# Reading a minibinder interface on RsfS

The surface our binder covers on ribosomal silencing factor RsfS, from Chloroflexota, is a face of β-strands bordered by loops and a helical stretch. Aromatic and aliphatic side chains lie there alongside acidic ones. The binder, a 91-residue minibinder, meets this face with its first and third helices.

Target sequence: MNKLENSNSLDLSRRIVDIASDQKADDILLLDVRSQIYYTDFLVFFSMDTDRQINAVVRDIESQLKANGNTLYTKEGLAENGWVVMDFFDVIVHIFKPEVREIYQLEKFFEFGTELVRMI

Starting binder sequence: MTKKEKVEEYLRSLREDSNKLYEKVPKMSIEEIEEALKEHEEGYEKDKEFVRNVLKDDEEEREKKLLLLEKKFNIVLFDIEMVLAIKKKAQ

Predicted starting complex, target first:
Amino acid sequence: MNKLENSNSLDLSRRIVDIASDQKADDILLLDVRSQIYYTDFLVFFSMDTDRQINAVVRDIESQLKANGNTLYTKEGLAENGWVVMDFFDVIVHIFKPEVREIYQLEKFFEFGTELVRMI
Amino acid sequence: MTKKEKVEEYLRSLREDSNKLYEKVPKMSIEEIEEALKEHEEGYEKDKEFVRNVLKDDEEEREKKLLLLEKKFNIVLFDIEMVLAIKKKAQ
């Protein structure tokens, strides 16, 4: 059995990417920030067009990760605001409507992170 | 209403406040964001005091709620600081 370095945070982040991809999210980005940011290991960004799509993917992520024992520490924002943040401690998920994502362009601020996944 | 329920209601009201902040931030000036960050930090100290006082006799529940409060505080702080940095860079 492997050491735990790949079991929670990296596996968790890849699982979130898979759920987002299955839900047809756009512009999925997974960044490894372990050497640059002190309170998380990975950032996941993706876009969804509608409130309904955001609410669905949030529910799906939370349900699947809870079944695996992964605790959602906080969730901030609302789908109708076009920005929702899910914090799983070692992974932070940013979900945007495209117009809000264009305003913030948060991923440009993290260009120093290692890009593990980029899916348009 | 139990002490636990009183704290849970209080924390719910804080989520409503943070949701409104996320809505407004794209439209705020640098100075407005800086003031919002100061208010966020000051509010956090008051929120911790509220939790400690209401749950003073229940260490397990108190520590659980303080951890949740700390995490909420940090993620909101982080996000808004990043927006502030982006706006300052664009000047």

All structures and binding effects described here come from computation rather than measurement. Every substitution is in the binder, and each variant is built on and compared with the working design, meaning the best one so far.

## 1. Lys71Val

Lys71Val underperforms in silico. In the starting design, this helix 3 lysine forms a salt bridge with target Asp87 and lies against target Tyr73 and Phe89. Valine is short and uncharged, and the variant has no reliable docked position. Losing both reach and charge is the likely cost.

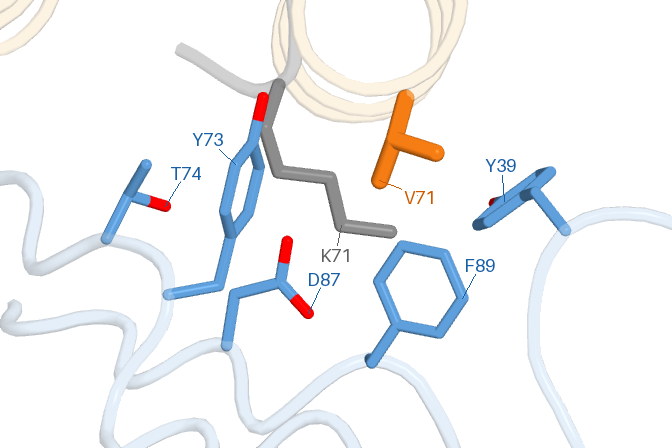
Lys71Val near target Tyr73, Asp87 and Phe89, with the old side chain gray, the new one orange and target residues blue. The close-ups each come from a single predicted structure, whose polar contacts are dashed; the text goes by what most predictions agree on, which may be fewer bonds.

## 2. Ser18Gly + Tyr22Leu + Ile75Met

Predicted binding is weaker with Ser18Gly + Tyr22Leu + Ile75Met. On helix 1, Ser18 hydrogen-bonds to target Glu76, and Tyr22 rests on target Glu76, Trp83 and Val85. On helix 3, Ile75 touches target Ile92. A hydroxyl, a ring and a branched side chain disappear together, so we cannot say which loss leaves the complex uncertain.

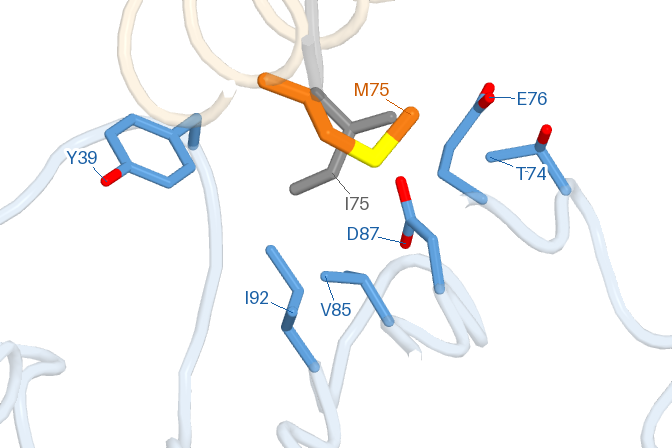
Ile75Met with target Val85, Asp87 and Ile92.

## 3. Tyr22Phe + Val76Leu

Tyr22Phe + Val76Leu is less likely to bind, by the model, and finds no clear placement. Phenylalanine keeps the ring but drops the hydroxyl, while leucine enlarges binder residue 76. Both original side chains touch target Glu76, so either change might disturb the fit around that acid.

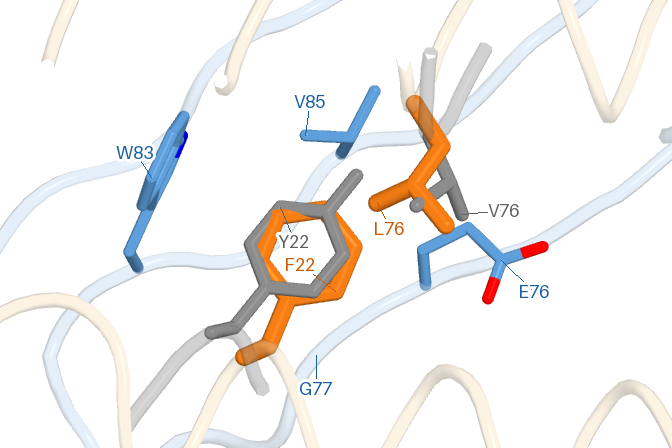
Tyr22Phe and Val76Leu with target Glu76, Trp83 and Val85.

## 4. Arg15Gln + Tyr22Trp

Arg15Gln + Tyr22Trp is expected to be a weaker binder. Binder Arg15 hydrogen-bonds to the backbone of target Lys75, which the shorter glutamine may not reach. Tryptophan could also crowd the space beside target Trp83. Without a trustworthy structure, both remain conjectures.

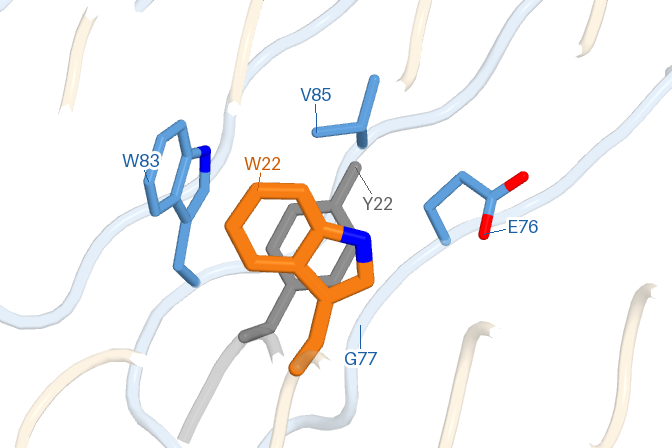
Tyr22Trp with target Glu76, Trp83 and Val85.

## 5. Lys71Asp + Ile75Phe

With Lys71Asp + Ile75Phe, predicted binding is reduced, and the docking is unresolved. Aspartate puts a negative charge where lysine paired with target Asp87, making repulsion plausible. Phenylalanine also adds bulk next to target Ile92, so charge reversal need not be the whole explanation.

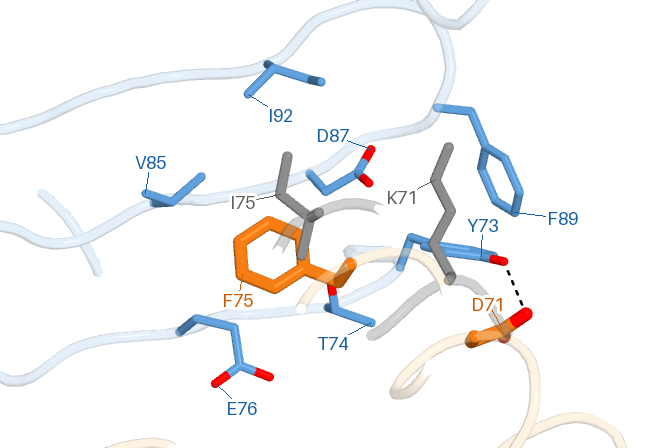
Lys71Asp and Ile75Phe with target Tyr73, Asp87, Phe89 and Ile92.

## 6. Asn19Gln + Val76Leu + Asp79His

Asn19Gln + Val76Leu + Asp79His underperforms in silico. Binder Asn19 fits against the target's Gly77–Leu78 loop and hydrogen-bonds to the Gly77 backbone, a geometry that a longer amide might spoil. The other substitutions add bulk beside target Glu76 and Trp83. No dependable complex emerges to separate these effects.

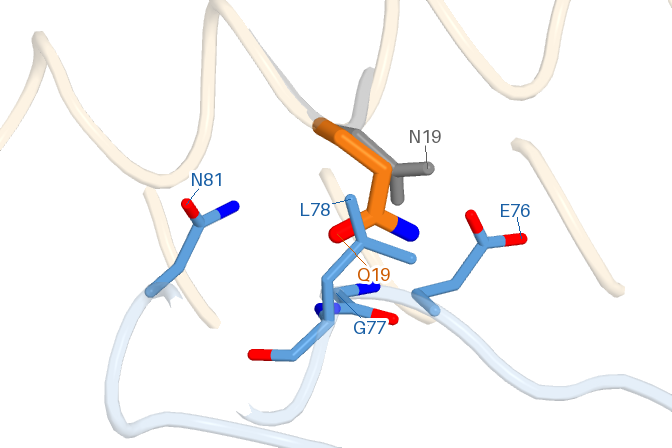
Asn19Gln, overlaid on the working design's pose, with target Gly77, Leu78 and Asn81.

## 7. Leu68Lys

Leu68Lys leaves predicted binding essentially unchanged, although its placement on the target is uncertain. This helix 3 leucine only grazes target Tyr73 and Thr74. There is probably little to lose, and a flexible, charged chain brings no evident gain. The starting design remains the working design.

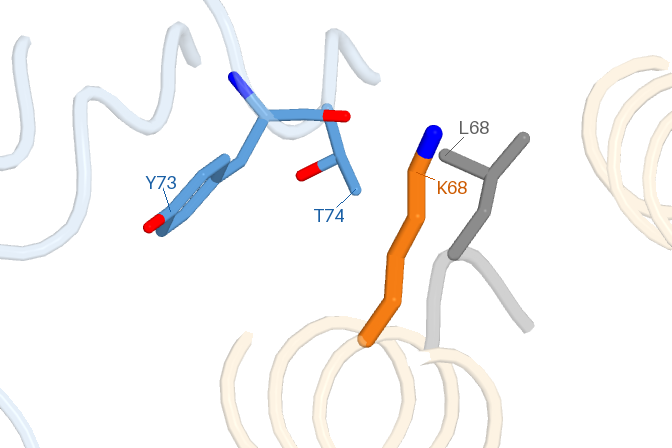
Leu68Lys with target Tyr73 and Thr74.

## 8. Tyr22Leu

Tyr22Leu alone is less likely to bind, by the model, and has no settled binding mode. This isolates a substitution from variant 2 and shows that it is unfavorable by itself. Leucine is hydrophobic, but probably cannot span target Glu76, Trp83 and Val85 as the broad tyrosine does.

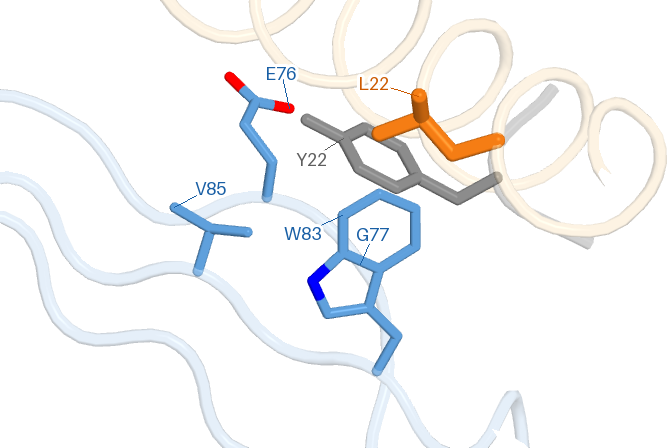
Tyr22Leu, superimposed on the working design's pose, with target Glu76, Trp83 and Val85.

## 9. Lys72Thr + Ile86Val

Predicted binding is weaker for Lys72Thr + Ile86Val. Binder Lys72 touches target Thr74 and forms a salt bridge with target Glu76. Farther along helix 3, Ile86 leans on target Tyr104 and Leu106. Both replacements are shorter and may fall short of these partners, but the model cannot place the variant with assurance.

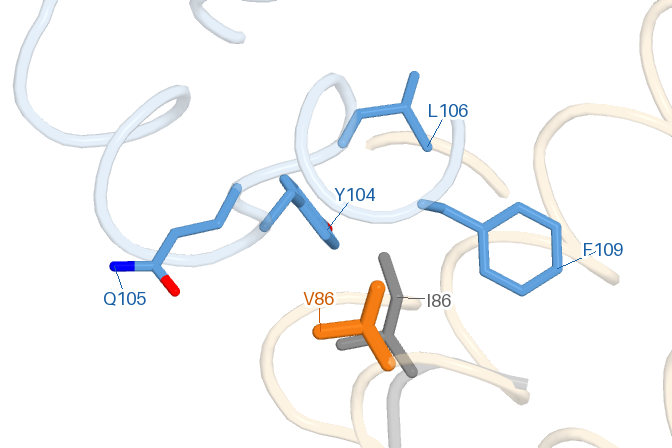
Ile86Val with target Tyr104, Leu106 and Phe109.

## 10. Leu68Tyr

Leu68Tyr outperforms the starting design in silico by a wide margin and becomes the working design. Where leucine made only glancing contact, tyrosine lies against target Tyr73 and Thr74, with a backbone hydrogen bond to Tyr73. The ring seems to supply a broad packing surface that neither leucine nor lysine offers.

The effect spreads along helix 3. Binder Glu70 gains a hydrogen bond to target Tyr38, and binder Asn74 settles against target Tyr39 as binder Phe78 leaves it.

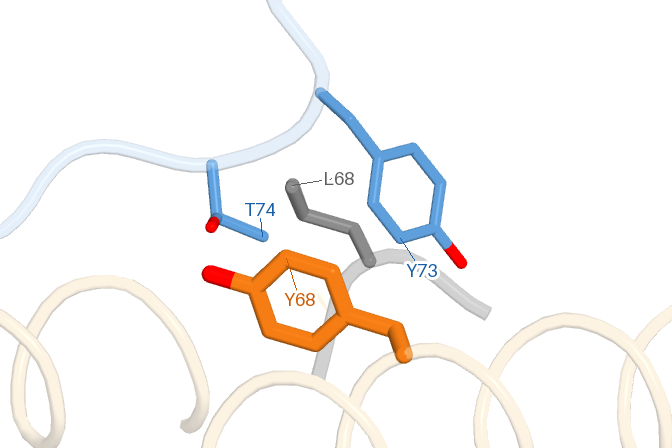
Leu68Tyr with target Tyr73 and Thr74.

## 11. Lys6Glu + Asp79Ser

Lys6Glu + Asp79Ser is expected to be a much weaker binder, with no convincing docked arrangement. Lys6, on helix 1, has no lasting contact with the target. Binder Asp79 touches target Trp83 and, in the working design, hydrogen-bonds to target His94. That makes position 79 the likelier cause, though the pair cannot establish it.

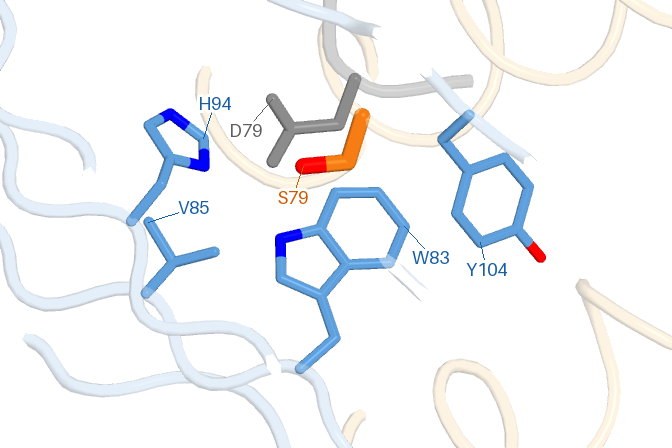
Asp79Ser with target Trp83, Val85 and His94.

## 12. Ser18Arg + Leu67Trp + Lys71Ile

Predicted binding is sharply reduced by Ser18Arg + Leu67Trp + Lys71Ile. Large side chains replace binder Ser18, which bonds to target Glu76, and binder Leu67, which brushes target Tyr73 and Phe89. Isoleucine cannot reproduce lysine's salt bridge to target Asp87 or its hydrogen bond to the target Phe89 backbone. That loss echoes variant 1, but the complex is too uncertain to apportion blame.

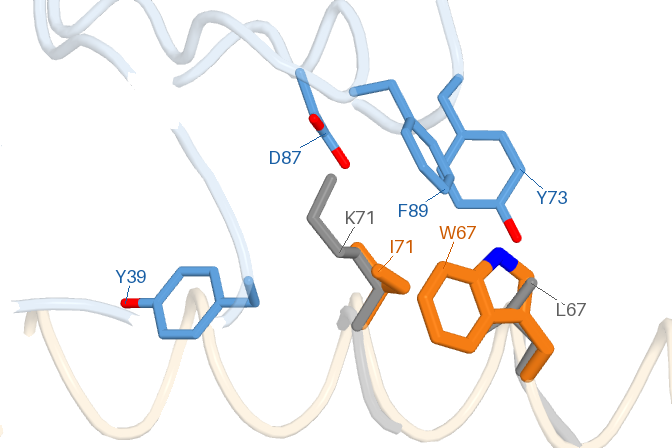
Lys71Ile and Leu67Trp, overlaid on the working design's pose, with target Tyr73, Asp87 and Phe89.

## 13. Asp79Ser

On its own, Asp79Ser is far less likely to bind, by the model, and again the binder is not reliably placed. Lys6Glu is therefore not needed to explain variant 11. In this background, the binder may depend on the hydrogen bond to target His94, which the shorter, neutral serine is less able to make.

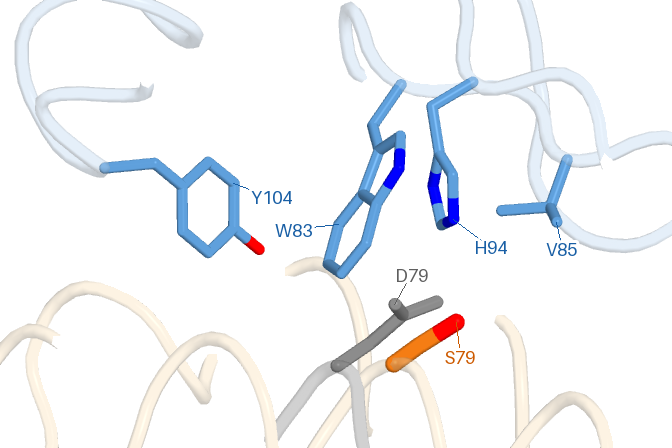
Asp79Ser alone, with target Trp83, Val85 and His94.

## 14. Ile75Trp + Ile86Asn

Ile75Trp + Ile86Asn underperforms badly in silico and yields no credible complex. Binder Ile75 now sits among target Tyr39, Asp87 and Ile92, where tryptophan may be too large. Binder Ile86 rests on target Ile103, Tyr104 and Gln105, and asparagine offers less nonpolar surface there. Either could be responsible.

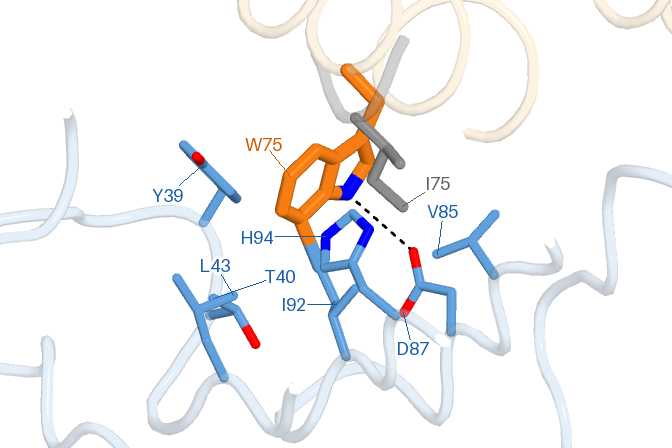
Ile75Trp with target Tyr39, Val85, Asp87 and Ile92.

## 15. Lys71Arg + Lys72Gln + Asp79Ser

Predicted binding is improved with Lys71Arg + Lys72Gln + Asp79Ser, and all three are carried forward. Arginine keeps the salt bridge to target Asp87 and hydrogen-bonds to the backbones of both target Tyr39 and Phe89, as suits its branched, donor-rich tip. Gln72 trades a salt bridge with target Glu76 for a hydrogen bond. Ser79 still touches target Trp83 but lacks the bond to His94. Nearby, binder Ile75 gains contact with target Val85, while binder Val76 draws away from target Glu76.

Notice that Asp79Ser, so costly alone, is tolerated here. Its companions may compensate by holding helix 3 differently, but no single substitution can take the credit.

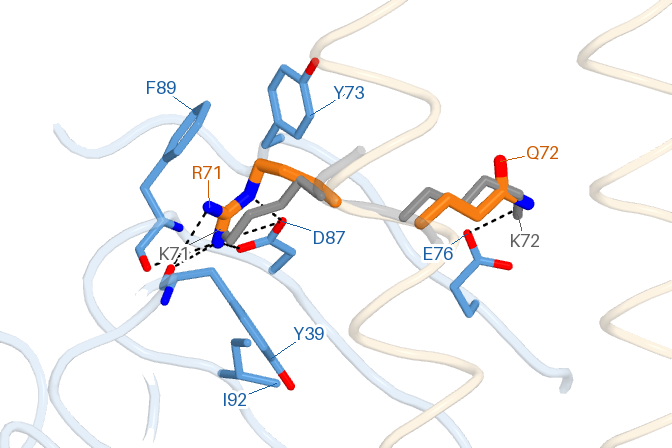
Lys71Arg and Lys72Gln with target Tyr39, Glu76, Asp87 and Phe89.

## 16. Arg15Lys + Leu67Phe

Arg15Lys + Leu67Phe is expected to be a stronger binder and becomes the working design. Binder Arg15 had come to make only marginal contact, and lysine restores the hydrogen bond to the target Lys75 backbone. Phe67 packs against target Tyr73 and Phe89, where leucine merely skimmed Tyr73. Either change could account for the gain, which comes even though binder Tyr68 loses its backbone hydrogen bond.

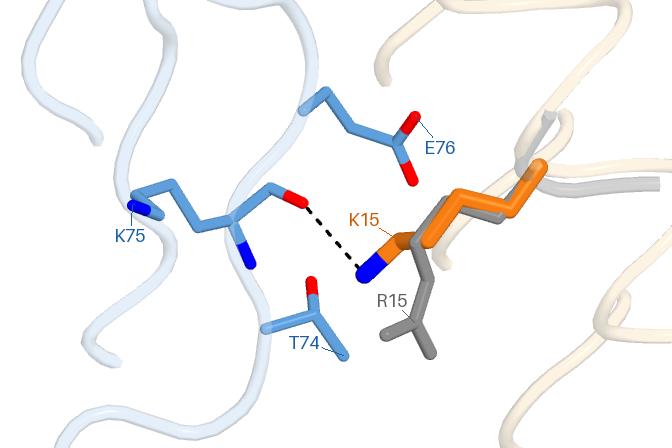
Arg15Lys with target Thr74, Lys75 and Glu76.

## 17. Arg71Leu

Arg71Leu makes predicted binding much weaker and leaves the docking in doubt. Leucine might pack on target Tyr73 and Phe89, but it can neither pair with target Asp87 nor donate side-chain hydrogen bonds to the target backbone. Together with variant 1, this suggests that hydrophobic contact cannot replace a long, positive side chain here.

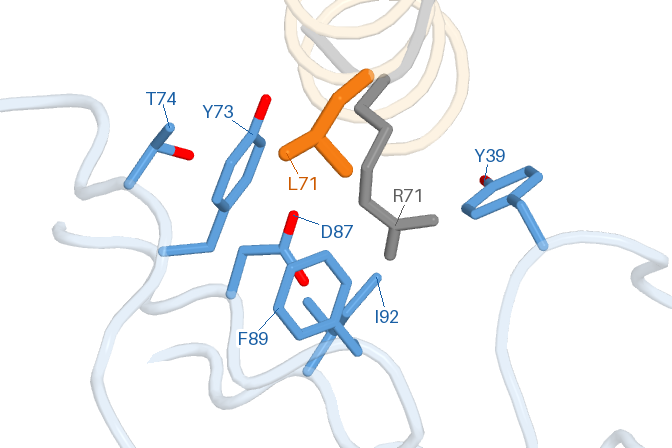
Arg71Leu, superimposed on the working design's pose, with target Tyr39, Tyr73, Asp87 and Phe89.

## 18. Glu70Arg + Asn74Lys

By the model, Glu70Arg + Asn74Lys is much less likely to bind. Both original residues hydrogen-bond to target Tyr38, and Asn74 also packs against target Tyr39 with a backbone hydrogen bond. Arg70 makes no persistent contact, and Lys74 keeps only the bond to Tyr38. Binder Tyr68 also slips off target Tyr73. This pair of long, basic side chains appears to loosen the fit along the target loop.

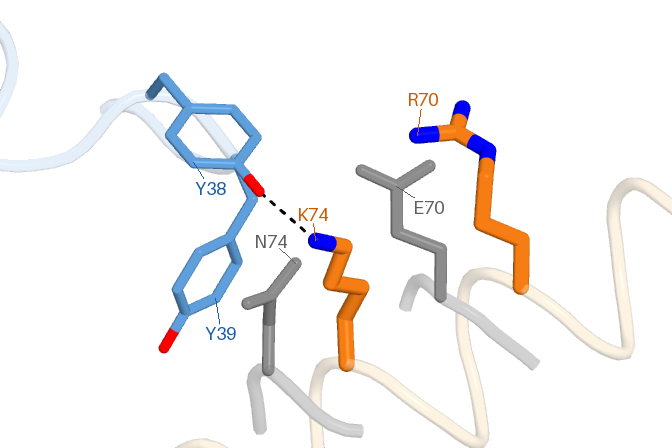
Glu70Arg and Asn74Lys with target Tyr38 and Tyr39.

## 19. Val76His + Met82Trp

Val76His + Met82Trp substantially underperforms in silico. Histidine makes fuller contact with target Glu76 than valine did. However, binder Met82 nestles among target Phe45, Trp83, Phe96 and Phe109, whereas tryptophan lies against target Leu106, Phe109 and Phe110. Binder Ile75 loses target Val85, and binder Lys89 no longer packs on target Lys108. The rigid ring may not fit the pocket that flexible methionine fills, although histidine could contribute.

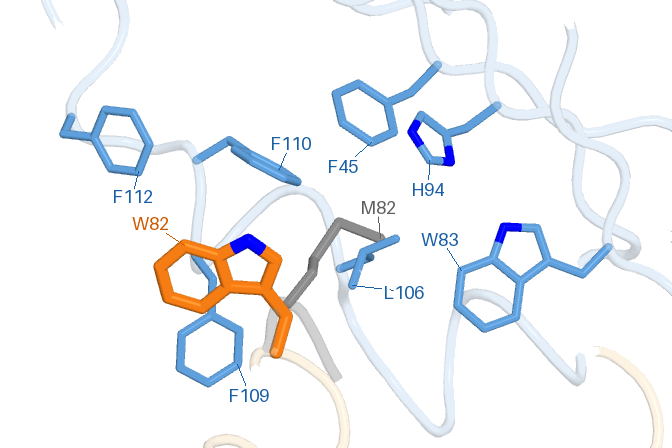
Met82Trp with target Phe45, Trp83, Leu106, Phe109 and Phe110.

## What this target wants from a binder

The best design is variant 16, which carries Arg15Lys + Leu67Phe + Leu68Tyr + Lys71Arg + Lys72Gln + Asp79Ser. Its predicted binding is far stronger than that of the starting design, and its interface is modelled with confidence.

Final binder sequence: MTKKEKVEEYLRSLKEDSNKLYEKVPKMSIEEIEEALKEHEEGYEKDKEFVRNVLKDDEEEREKKLFYLERQFNIVLFSIEMVLAIKKKAQ

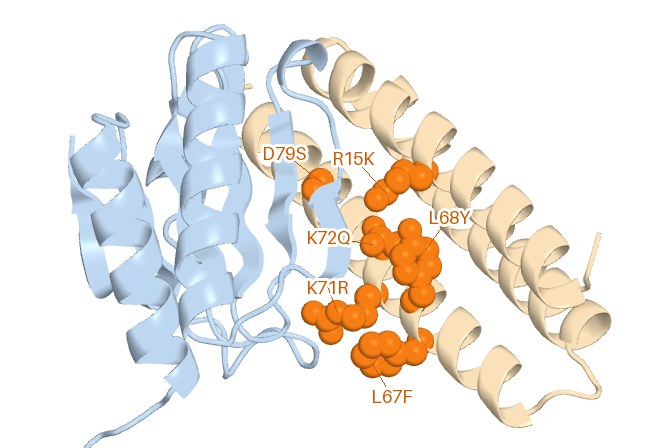
The final complex, with the target pale blue, the binder pale orange and side chains that differ from the start as orange spheres.

On binder helix 3, the predictions most clearly favor tyrosine at 68, against target Tyr73 and Thr74, and a long, positive side chain at 71, facing target Asp87. Evidence from combined substitutions supports phenylalanine at 67, Glu70 and Asn74 beside target Tyr38 and Tyr39, a compact hydrophobe at 75, and flexible methionine at 82. Binder Phe78, never varied, fills a largely hydrophobic site that includes target Leu43, Phe45 and Phe109.

On helix 1, the predictions favor keeping Tyr22 over target Trp83 and Val85. Polar binder residues Lys15, Ser18 and Asn19 hydrogen-bond along the target's Lys75–Gly77 stretch, though none is tested alone.

They argue against aliphatic residues at binder position 71, leucine at 22, and serine at 79 without the accompanying changes at 71 and 72. More tentatively, avoid bulky rings at 75 and 82, and basic residues at 70 and 74 together. Overall, the predictions favor adding aromatic surface where contact is slight while preserving the polar links and snug packing already in place.